Designing a minibinder against an Acinetobacter YfiR family protein

Target sequence: MSWRKSYFSQAVLLCSLGVIPLGYAQAHPVNANHLVSGILSYVTWSTNLNQINFCVIDGPANFISANIFDPTPQIIQPQNVKRFNYTAEQLLKPAASNPATHCQVYYFVQTSDTVQQQIINRNPLKILTLSENNPECSIGSAFCIYLSKRQFKFKVNLDSLKASQVRVNSKVLLLSQQQEEQE

Starting binder sequence: MPDNYAPLNLKPVDKKNGGKIIIVKPRKSKKKYTEEQMEEIQRRFDAIQKGESDNAFDEFMKYLKSLDQ

Predicted structure:
């Protein structure tokens, strides 16, 4: 069938716009921006912090967009969040040679769970840890983000969170429930 | 470097070590918790993070389950 039949195409195109699978592409493109921003918003940060240094490790990030922390009229952050990019190799250096000693957040992308744990053990306490590729969530990051059935979810390892000494409001446990209601 | 209580830090992943892992996923119920329930959730969550008792995690999960009936 030729797609060039113009008058048939216009009448059918109006009907086809509802049938074209652009609908699930328009049914809220899947990213974890809301989820990650929400987790950060439920952390009790030091009142002395003017800036949260969000350090992406072994990126680029797959689940969050480059503009996740850009100011918007609808989102007002209590602290300024600034994004940095490092490799796991850089974070494993001694502190004098480690460029990432200023981080408040480790956001691990490709970093293995074992290497995540090595980095966590070498660095000071009170760093929030999240990951994109830690399916077991048994070691490494405290928050392990994953995509399932076109929806972002996360696991929280409470032993890892306790060891980090990062305090988190329990409302973090409700974050992913709200995304189902946007259909 | 501080010790982060990382007896888990150099070992392979071991699910049987029973890390206290919560899966946060969408629930079908649209019921909102009351203010009193949220305060109790917060108190129990804090107890887990402070290590106040050996069974704090299990009691927390039972409490959450009871709210979703």
């Amino acid at each position: 069938m030729s797609w060039r039949k113009s008058y048939f195409s216009q009448a059918v195109l109006l009907c086809s716009l509802g049938v074209i699978p652009l609908g699930y592409a328009q049914a809220h493109p899947v990213n974890a921006n809301h989820l990650v921003s929400g987790i950060l918003s439920y952390v009790t940060w030091s009142t002395n912090l003017n800036q949260i240094n969000f350090c992406v490790i072994d990126g680029p990030a797959n689940f969050i967009s480059a503009n996740i922390f850009d100011p918007t009229p609808q989102i007002i952050q209590p602290q300024n969040v600034k994004r940095f990019n490092y490799t796991a190799e850089q974070l494993l250096k001694p502190a004098a040679s480690n460029p990432a000693t200023h981080c408040q957040v480790y956001y691990f992308v490709q970093t293995s769970d074992t290497v995540q744990q090595q980095i966590i053990n070498r660095n000071p306490l009170k760093i929030l840890t999240l990951s994109e590729n830690n399916p077991e969530c048994s070691i490494g990051s405290a928050f392990c983000i994953y995509l399932s059935k076109r929806q972002f979810k996360f696991k929280v390892n409470l032993d890892s969170l306790k060891a980090s000494q990062v305090r988190v409001n329990s409302k973090v446990l409700l974050l992913s429930q709200q995304q189902e209601e946007q259909e | 470097m501080p010790d982060n209580y990382a007896p888990l830090n150099l070992k392979p992943v071991d699910k049987k070590n029973g890390g206290k892992i919560i899966i946060v996923k969408p629930r079908k119920s649209k019921k909102k918790y009351t203010e009193e329930q949220m305060e109790e959730i917060q108190r129990r969550f804090d107890a887990i993070q402070k290590g106040e008792s050996d069974n704090a995690f299990d009691e927390f999960m039972k409490y959450l389950k009871s709210l979703d009936q």

The site combined a target strand, Lys153 to Asn157, with a helical surface bearing Leu158, Ser170, Leu173 and Leu174. The 69-residue binder paired its second strand with the target's strand and laid side chains from both its helices against the leucines. All structures and outcomes here were predictions, with no binding experiment behind them. Edits always refer to binder residues.

Step 1. Here G18A+R27A+M38D+F60M sharply lowered predicted binding. No reliable pose emerged. The binder's Met38 had rested on target Lys171 and Leu174, and its Phe60 on Leu173, while the loop residues Gly18 and Arg27 only grazed the target. Putting a charge beside a leucine and removing an aromatic ring were both plausible costs, but could not be separated.

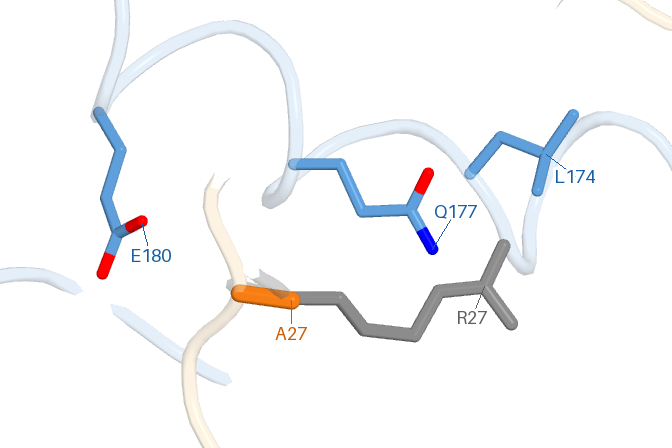
R27A, overlaid on the earlier pose near target Leu174, Gln177 and Glu180, with the old side chain gray, the new one orange and target residues blue. The close-ups each come from a single predicted structure, whose polar contacts are dashed; the text follows the consensus of the predictions, so the two can differ.

Step 2. Grafting I22Y onto the best design so far loosened its predicted grip. In the binder's second strand, Ile22 had formed a backbone hydrogen bond with target Val156 and packed against Leu158 and Leu173. The variant could not be placed with confidence, suggesting that a bulky ring with a polar tip suited this hydrophobic spot less well.

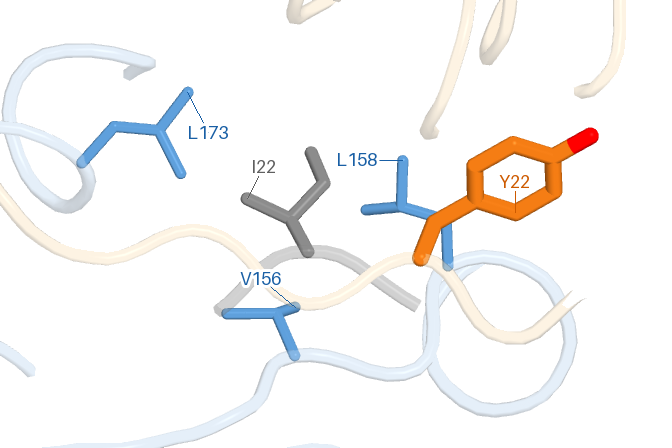
I22Y, overlaid on the earlier pose, with target Val156, Leu158 and Leu173.

Step 3. As a result of Q42D, predicted affinity increased. In the binder's first helix, Gln42 had touched target Asn169 and hydrogen-bonded to Ser170. Asp42 kept only a bond to the serine. Elsewhere, binder Asp46 gained a salt bridge with target Arg167, while binder Lys20 lost one with Asp159. The shorter side chain may have let the helix seat more favorably. Q42D was carried forward.

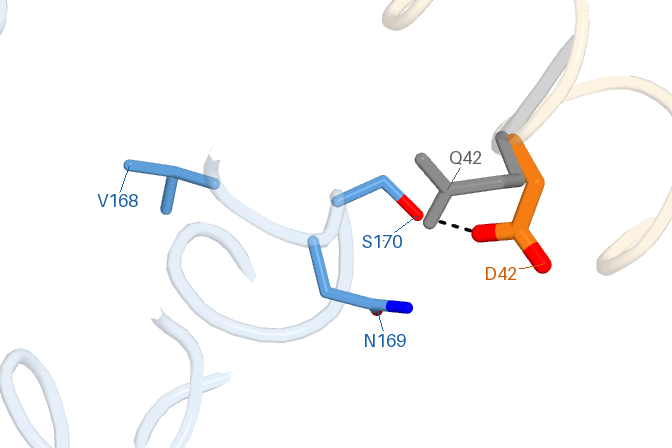
Q42D with target Val168, Asn169 and Ser170.

Step 4. When we introduced K20M+I41V+G51A+F60N, we saw far looser predicted binding. The complex had no dependable pose. Binder Lys20 had hydrogen-bonded through its backbone to target Leu158 and Asp159, whereas Ile41 and Gly51 made only glancing contact. As in step 1, the binder gave up the Phe60 ring that covered target Leu173, making that loss a reasonable but unproven suspect.

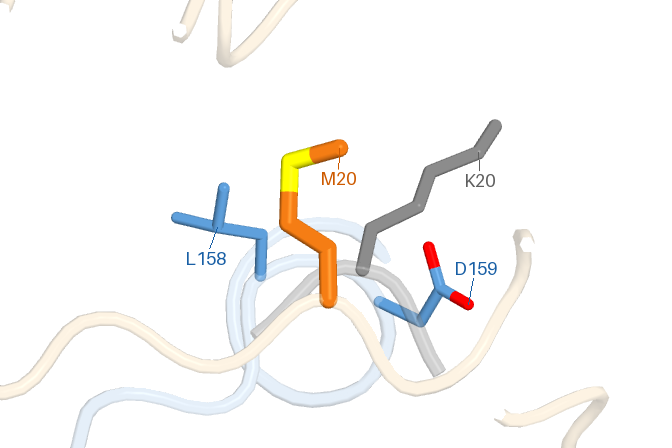
K20M with target Leu158 and Asp159.

Step 5. The change was K20L+P26D+Y33R+D42E, and the modelled hold became much looser. The pose was too uncertain to read new contacts. Binder Pro26, just past the second strand, had nestled against target Leu35, Lys153, Ser176 and Gln177, and binder Tyr33 against Leu174. Both became charged, which probably suited such packing poorly. The group also replaced Lys20 and lengthened the acid that had bonded to target Ser170, so the cause stayed open.

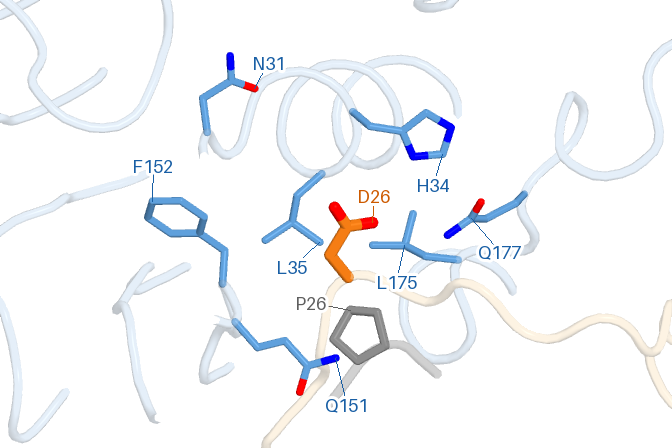
P26D with target residues including Leu35, Gln151 and Gln177.

Step 6. My read on I22M+P26F+R27S+D42K was a large loss in predicted affinity. The binder shifted. Its Met22 kept the backbone bond to target Val156 but lost the packing on Leu158 and Leu173. Phe26 no longer reached target Leu35 or Lys153, and Ser27 made no lasting contact. Lys42 lay against target Ser170 and Leu174 without a hydrogen bond, and the binder's Asp46 salt bridge disappeared. Any of these losses could have contributed.

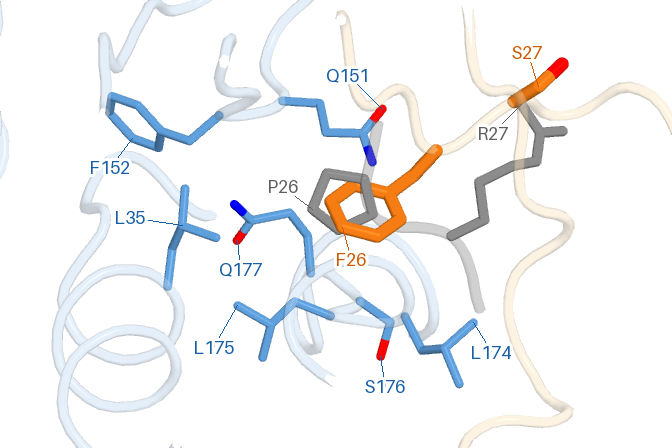
P26F+R27S with target residues including Gln151, Ser176 and Gln177.

Step 7. Here D14Q+G18N+R27M+I41K greatly lowered predicted binding. In the binder's loops, Gln14 and Asn18 only brushed the target, and Met27 lost the arginine's light contacts around target Gln177. Lys41, in the first helix, grazed target Ser170 and Leu174. Binder Lys15 even gained a salt bridge with target Asp113. The contacts did not explain so large a decline.

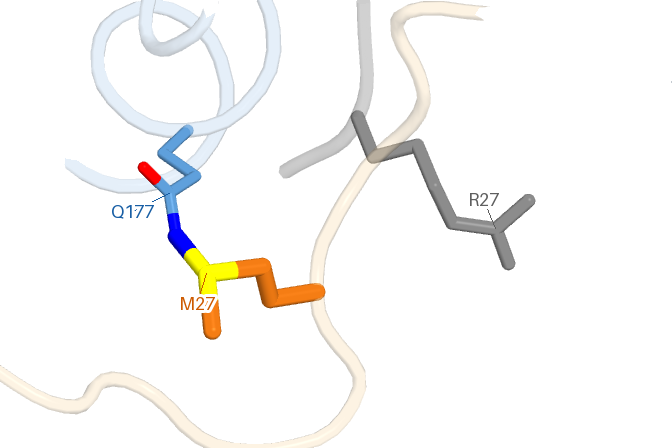
R27M near target Gln177, with the old binder overlaid on the new pose.

Step 8. Grafting K20M+R27F onto the best design so far loosened its modelled grip. Binder Met20 preserved the backbone bonds to target Leu158 and Asp159, as expected of bonds that need no particular side chain, but packed on the leucine instead of the aspartate. Phe27 only skimmed target Gln177. New contacts from binder Tyr5 and Gln49 apparently did not offset the loss of Tyr33's packing and Asp46's salt bridge.

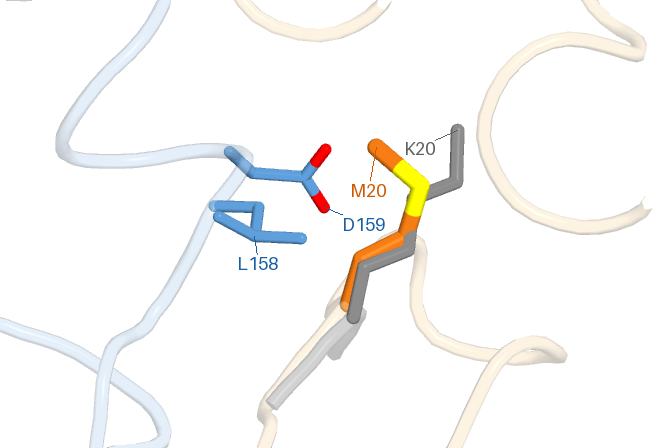
K20M beside target Leu158 and Asp159.

Step 9. As a result of P26K+I41V, predicted affinity decreased. The pose moved, and binder Lys26 merely brushed target Gln179, giving up the proline's packing and its backbone bond to Gln151. Val41 grazed target Ser170 just as isoleucine had. Losing the compact, rigid proline seemed the likelier cause, though it was not tested alone.

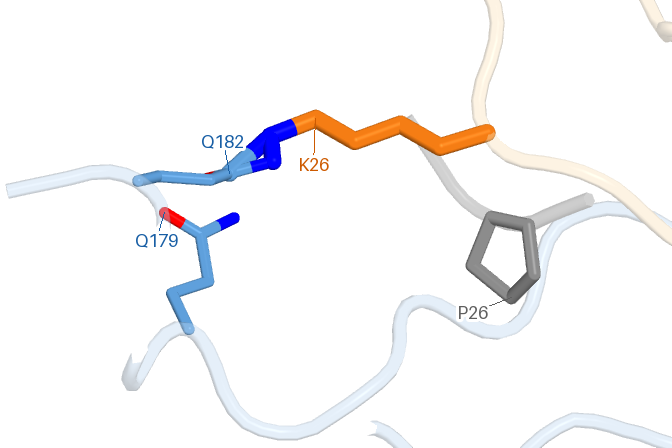
P26K near target Gln179 and Gln182, with the old binder overlaid on the new pose.

Step 10. When we introduced P7L+I23D+K25L+N55S, we saw tighter predicted binding. In the binder's second strand, Asp23 retained the isoleucine's contact with target Lys155 and added a hydrogen bond to Tyr146. An acid plausibly suited a spot beside a hydroxyl and a lysine. Leu25 gave up packing on target Lys153, and positions 7 and 55 remained without stable contacts. The pose shifted, bringing binder Pro2, Asn4 and Leu10 onto target Leu174, Lys171 and Leu173, respectively, while binder Tyr33 and Met38 left Leu174. All four edits were carried forward, with none individually credited.

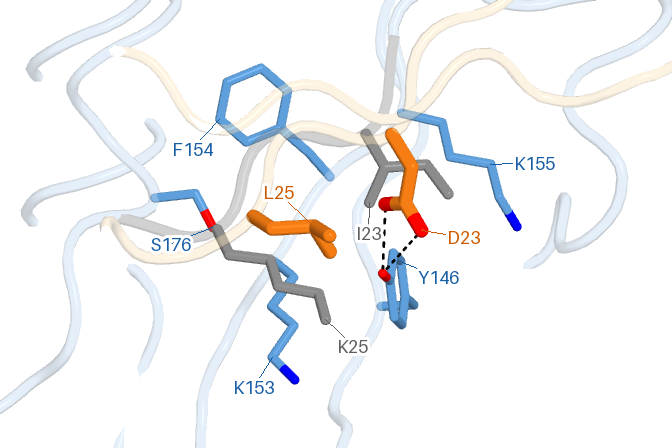
I23D+K25L with target residues including Tyr146, Lys153 and Lys155.

Step 11. The change was K15R+I22Y+L25G+M38T, and the predicted hold became far looser. Binder Tyr22 kept its backbone bond to target Val156 but packed on Leu158 instead of that valine. Arg15 found no stable partner, and Gly25 and Thr38 had only faint contacts. The binder shifted and lost its Pro2 and Asn4 contacts. The result echoed step 2, although glycine may also have made the strand too flexible.

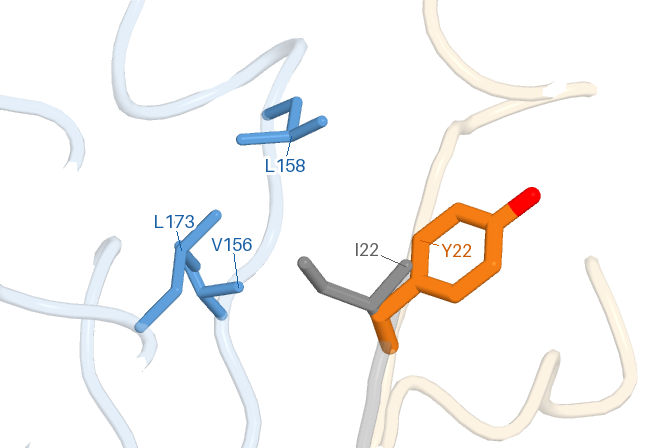
I22Y with target Val156, Leu158 and Leu173.

Step 12. My read on K15S was no real difference in predicted affinity. In the best design so far, this binder loop lysine had no persistent contact, and serine only brushed target Ser138. Some packing around target Ser176 to Gln178 was rearranged. The position apparently contributed little, and the edit was not kept.

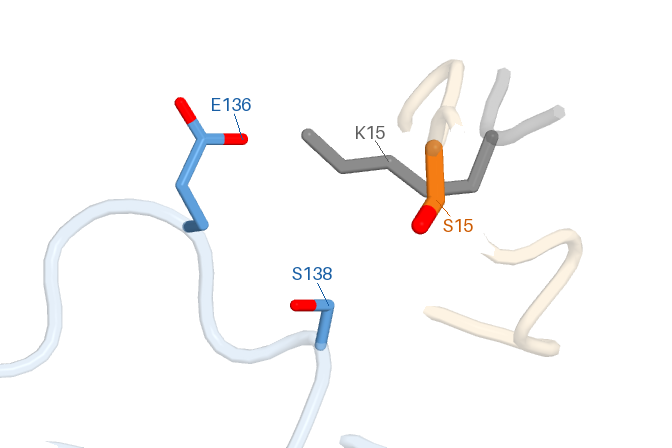
K15S with target Glu136 and Ser138.

Step 13. Here L8F kept predicted binding about steady. In the binder's N-terminal loop, phenylalanine covered target Leu173 and Leu174 just as leucine had, while a few contacts elsewhere lapsed. Either hydrophobic side chain seemed adequate, and Leu8 stayed.

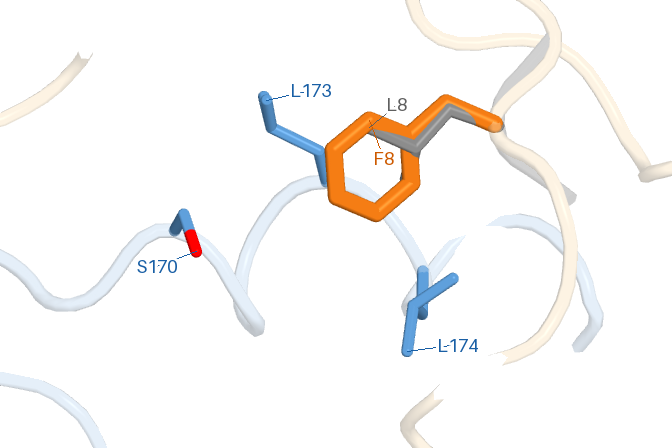
L8F with target Ser170, Leu173 and Leu174.

Step 14. Grafting Q49K onto the best design so far greatly loosened its predicted grip. In the binder's first helix, Gln49 had packed on target Leu161 and Val168 and hydrogen-bonded to the latter's backbone. Lysine kept the bond and the leucine contact but lost the valine packing, and binder Pro2 and Asn4 lost their contacts. A positive charge may have been unwelcome near target Lys162 and Arg167.

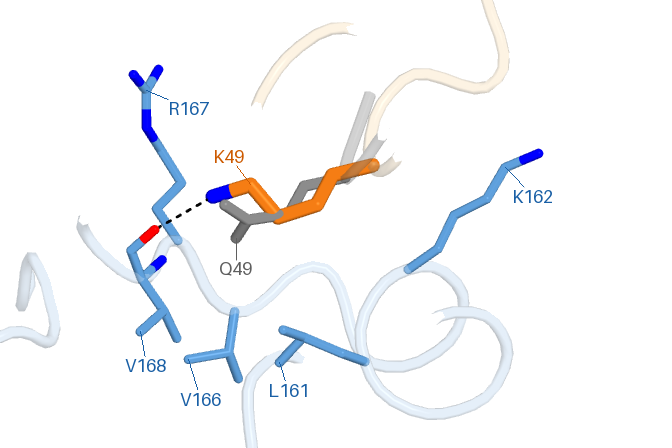
Q49K with target residues including Leu161, Lys162, Arg167 and Val168.

Step 15. As a result of F45H, predicted affinity decreased steeply. From the binder's first helix, Phe45 had spanned target Leu158, Asn169, Ser170 and Leu173. With histidine, no trustworthy pose remained. A smaller, more polar ring was presumably a poor substitute between the leucines.

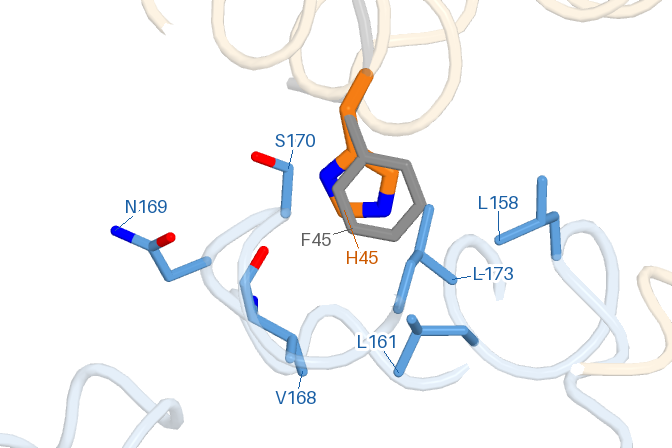
F45H with target residues including Leu158, Ser170 and Leu173.

Step 16. When we introduced F45L+K50N, we saw much looser predicted binding. Binder Leu45 still reached target Ser170 and Leu173, but not Leu158 or Asn169. Asn50 removed a positive charge close to target Arg167, along with most of the contact there. Packing by binder Pro2, Asn4 and Ile22 was also lost. Position 45 seemed to need size as well as hydrophobicity, though the second edit clouded that inference.

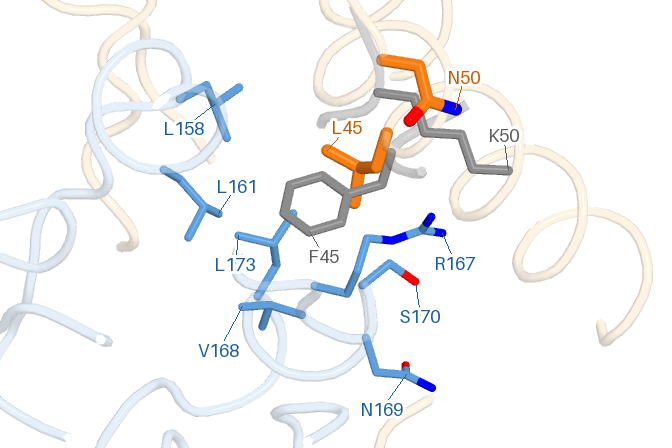
F45L+K50N with target residues including Leu158, Arg167 and Leu173.

Step 17. The change was R27H+F45E, and the modelled hold became far looser. The binder could not be positioned reliably. Its Arg27 had only skimmed target Ser176 and Gln177, so the likelier cause was exchanging Phe45 for an acid between target Leu158 and Leu173, consistent with steps 15 and 16.

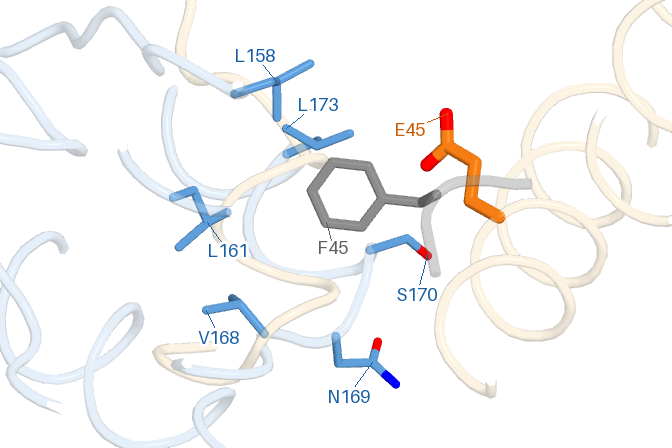
F45E, overlaid on the earlier pose, with target residues including Leu158 and Leu173.

Step 18. My read on Y33Q+I41T was a gain in predicted affinity. The binder's loop position 33 had no stable contact before or after, and Thr41 grazed target Ser170 as isoleucine had. Binder Ile22 regained packing on target Leu173, while Val24 and Pro26 lost some peripheral contact. Polar side chains may have suited these little-engaged positions, but the contacts offered no clear explanation. Both edits were kept.

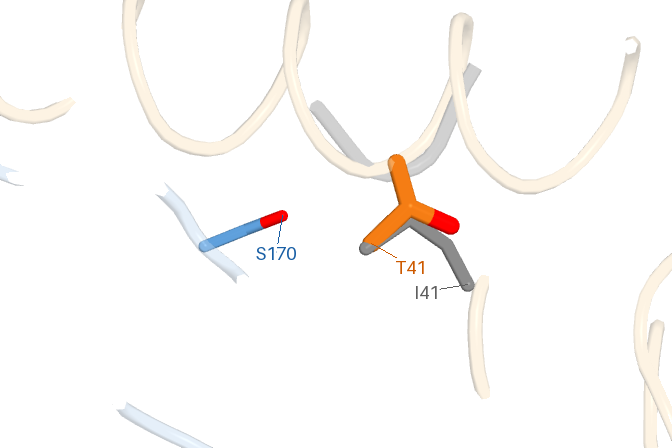
I41T with target Ser170.

The best design overall came from step 18 and carried P7L+I23D+K25L+Y33Q+I41T+Q42D+N55S. It was predicted to bind far better than the start, with a confidently modelled interface.

Final binder sequence: MPDNYALLNLKPVDKKNGGKIIDVLPRKSKKKQTEEQMEETDRRFDAIQKGESDSAFDEFMKYLKSLDQ

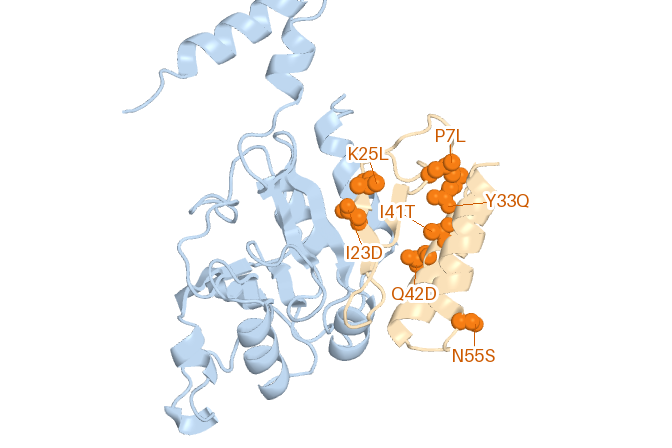
The final complex, with the target pale blue, the binder pale orange and side chains differing from the start as orange spheres.

The predictions favored a binder that paired its backbone at positions 20, 22 and 24 with target Leu158, Val156 and Phe154, and covered Leu158 and Leu173 with hydrophobic side chains. Single edits supported the binder's Phe45 and Ile22 most directly. Its Leu10, Val24, Ile48, Phe57 and Phe60 completed that cover, and position 8 accepted leucine or phenylalanine.

Around this core, the predictions favored Asp42 bonding to target Ser170 and a neutral Gln49 against Val168. Asp23 beside target Tyr146 and Lys155, and the compact Pro26, had support only from grouped edits. The substitutions to avoid were smaller or polar residues at binder position 45, tyrosine at 22 and lysine at 49, and, less certainly, any replacement of Pro26 or Phe60.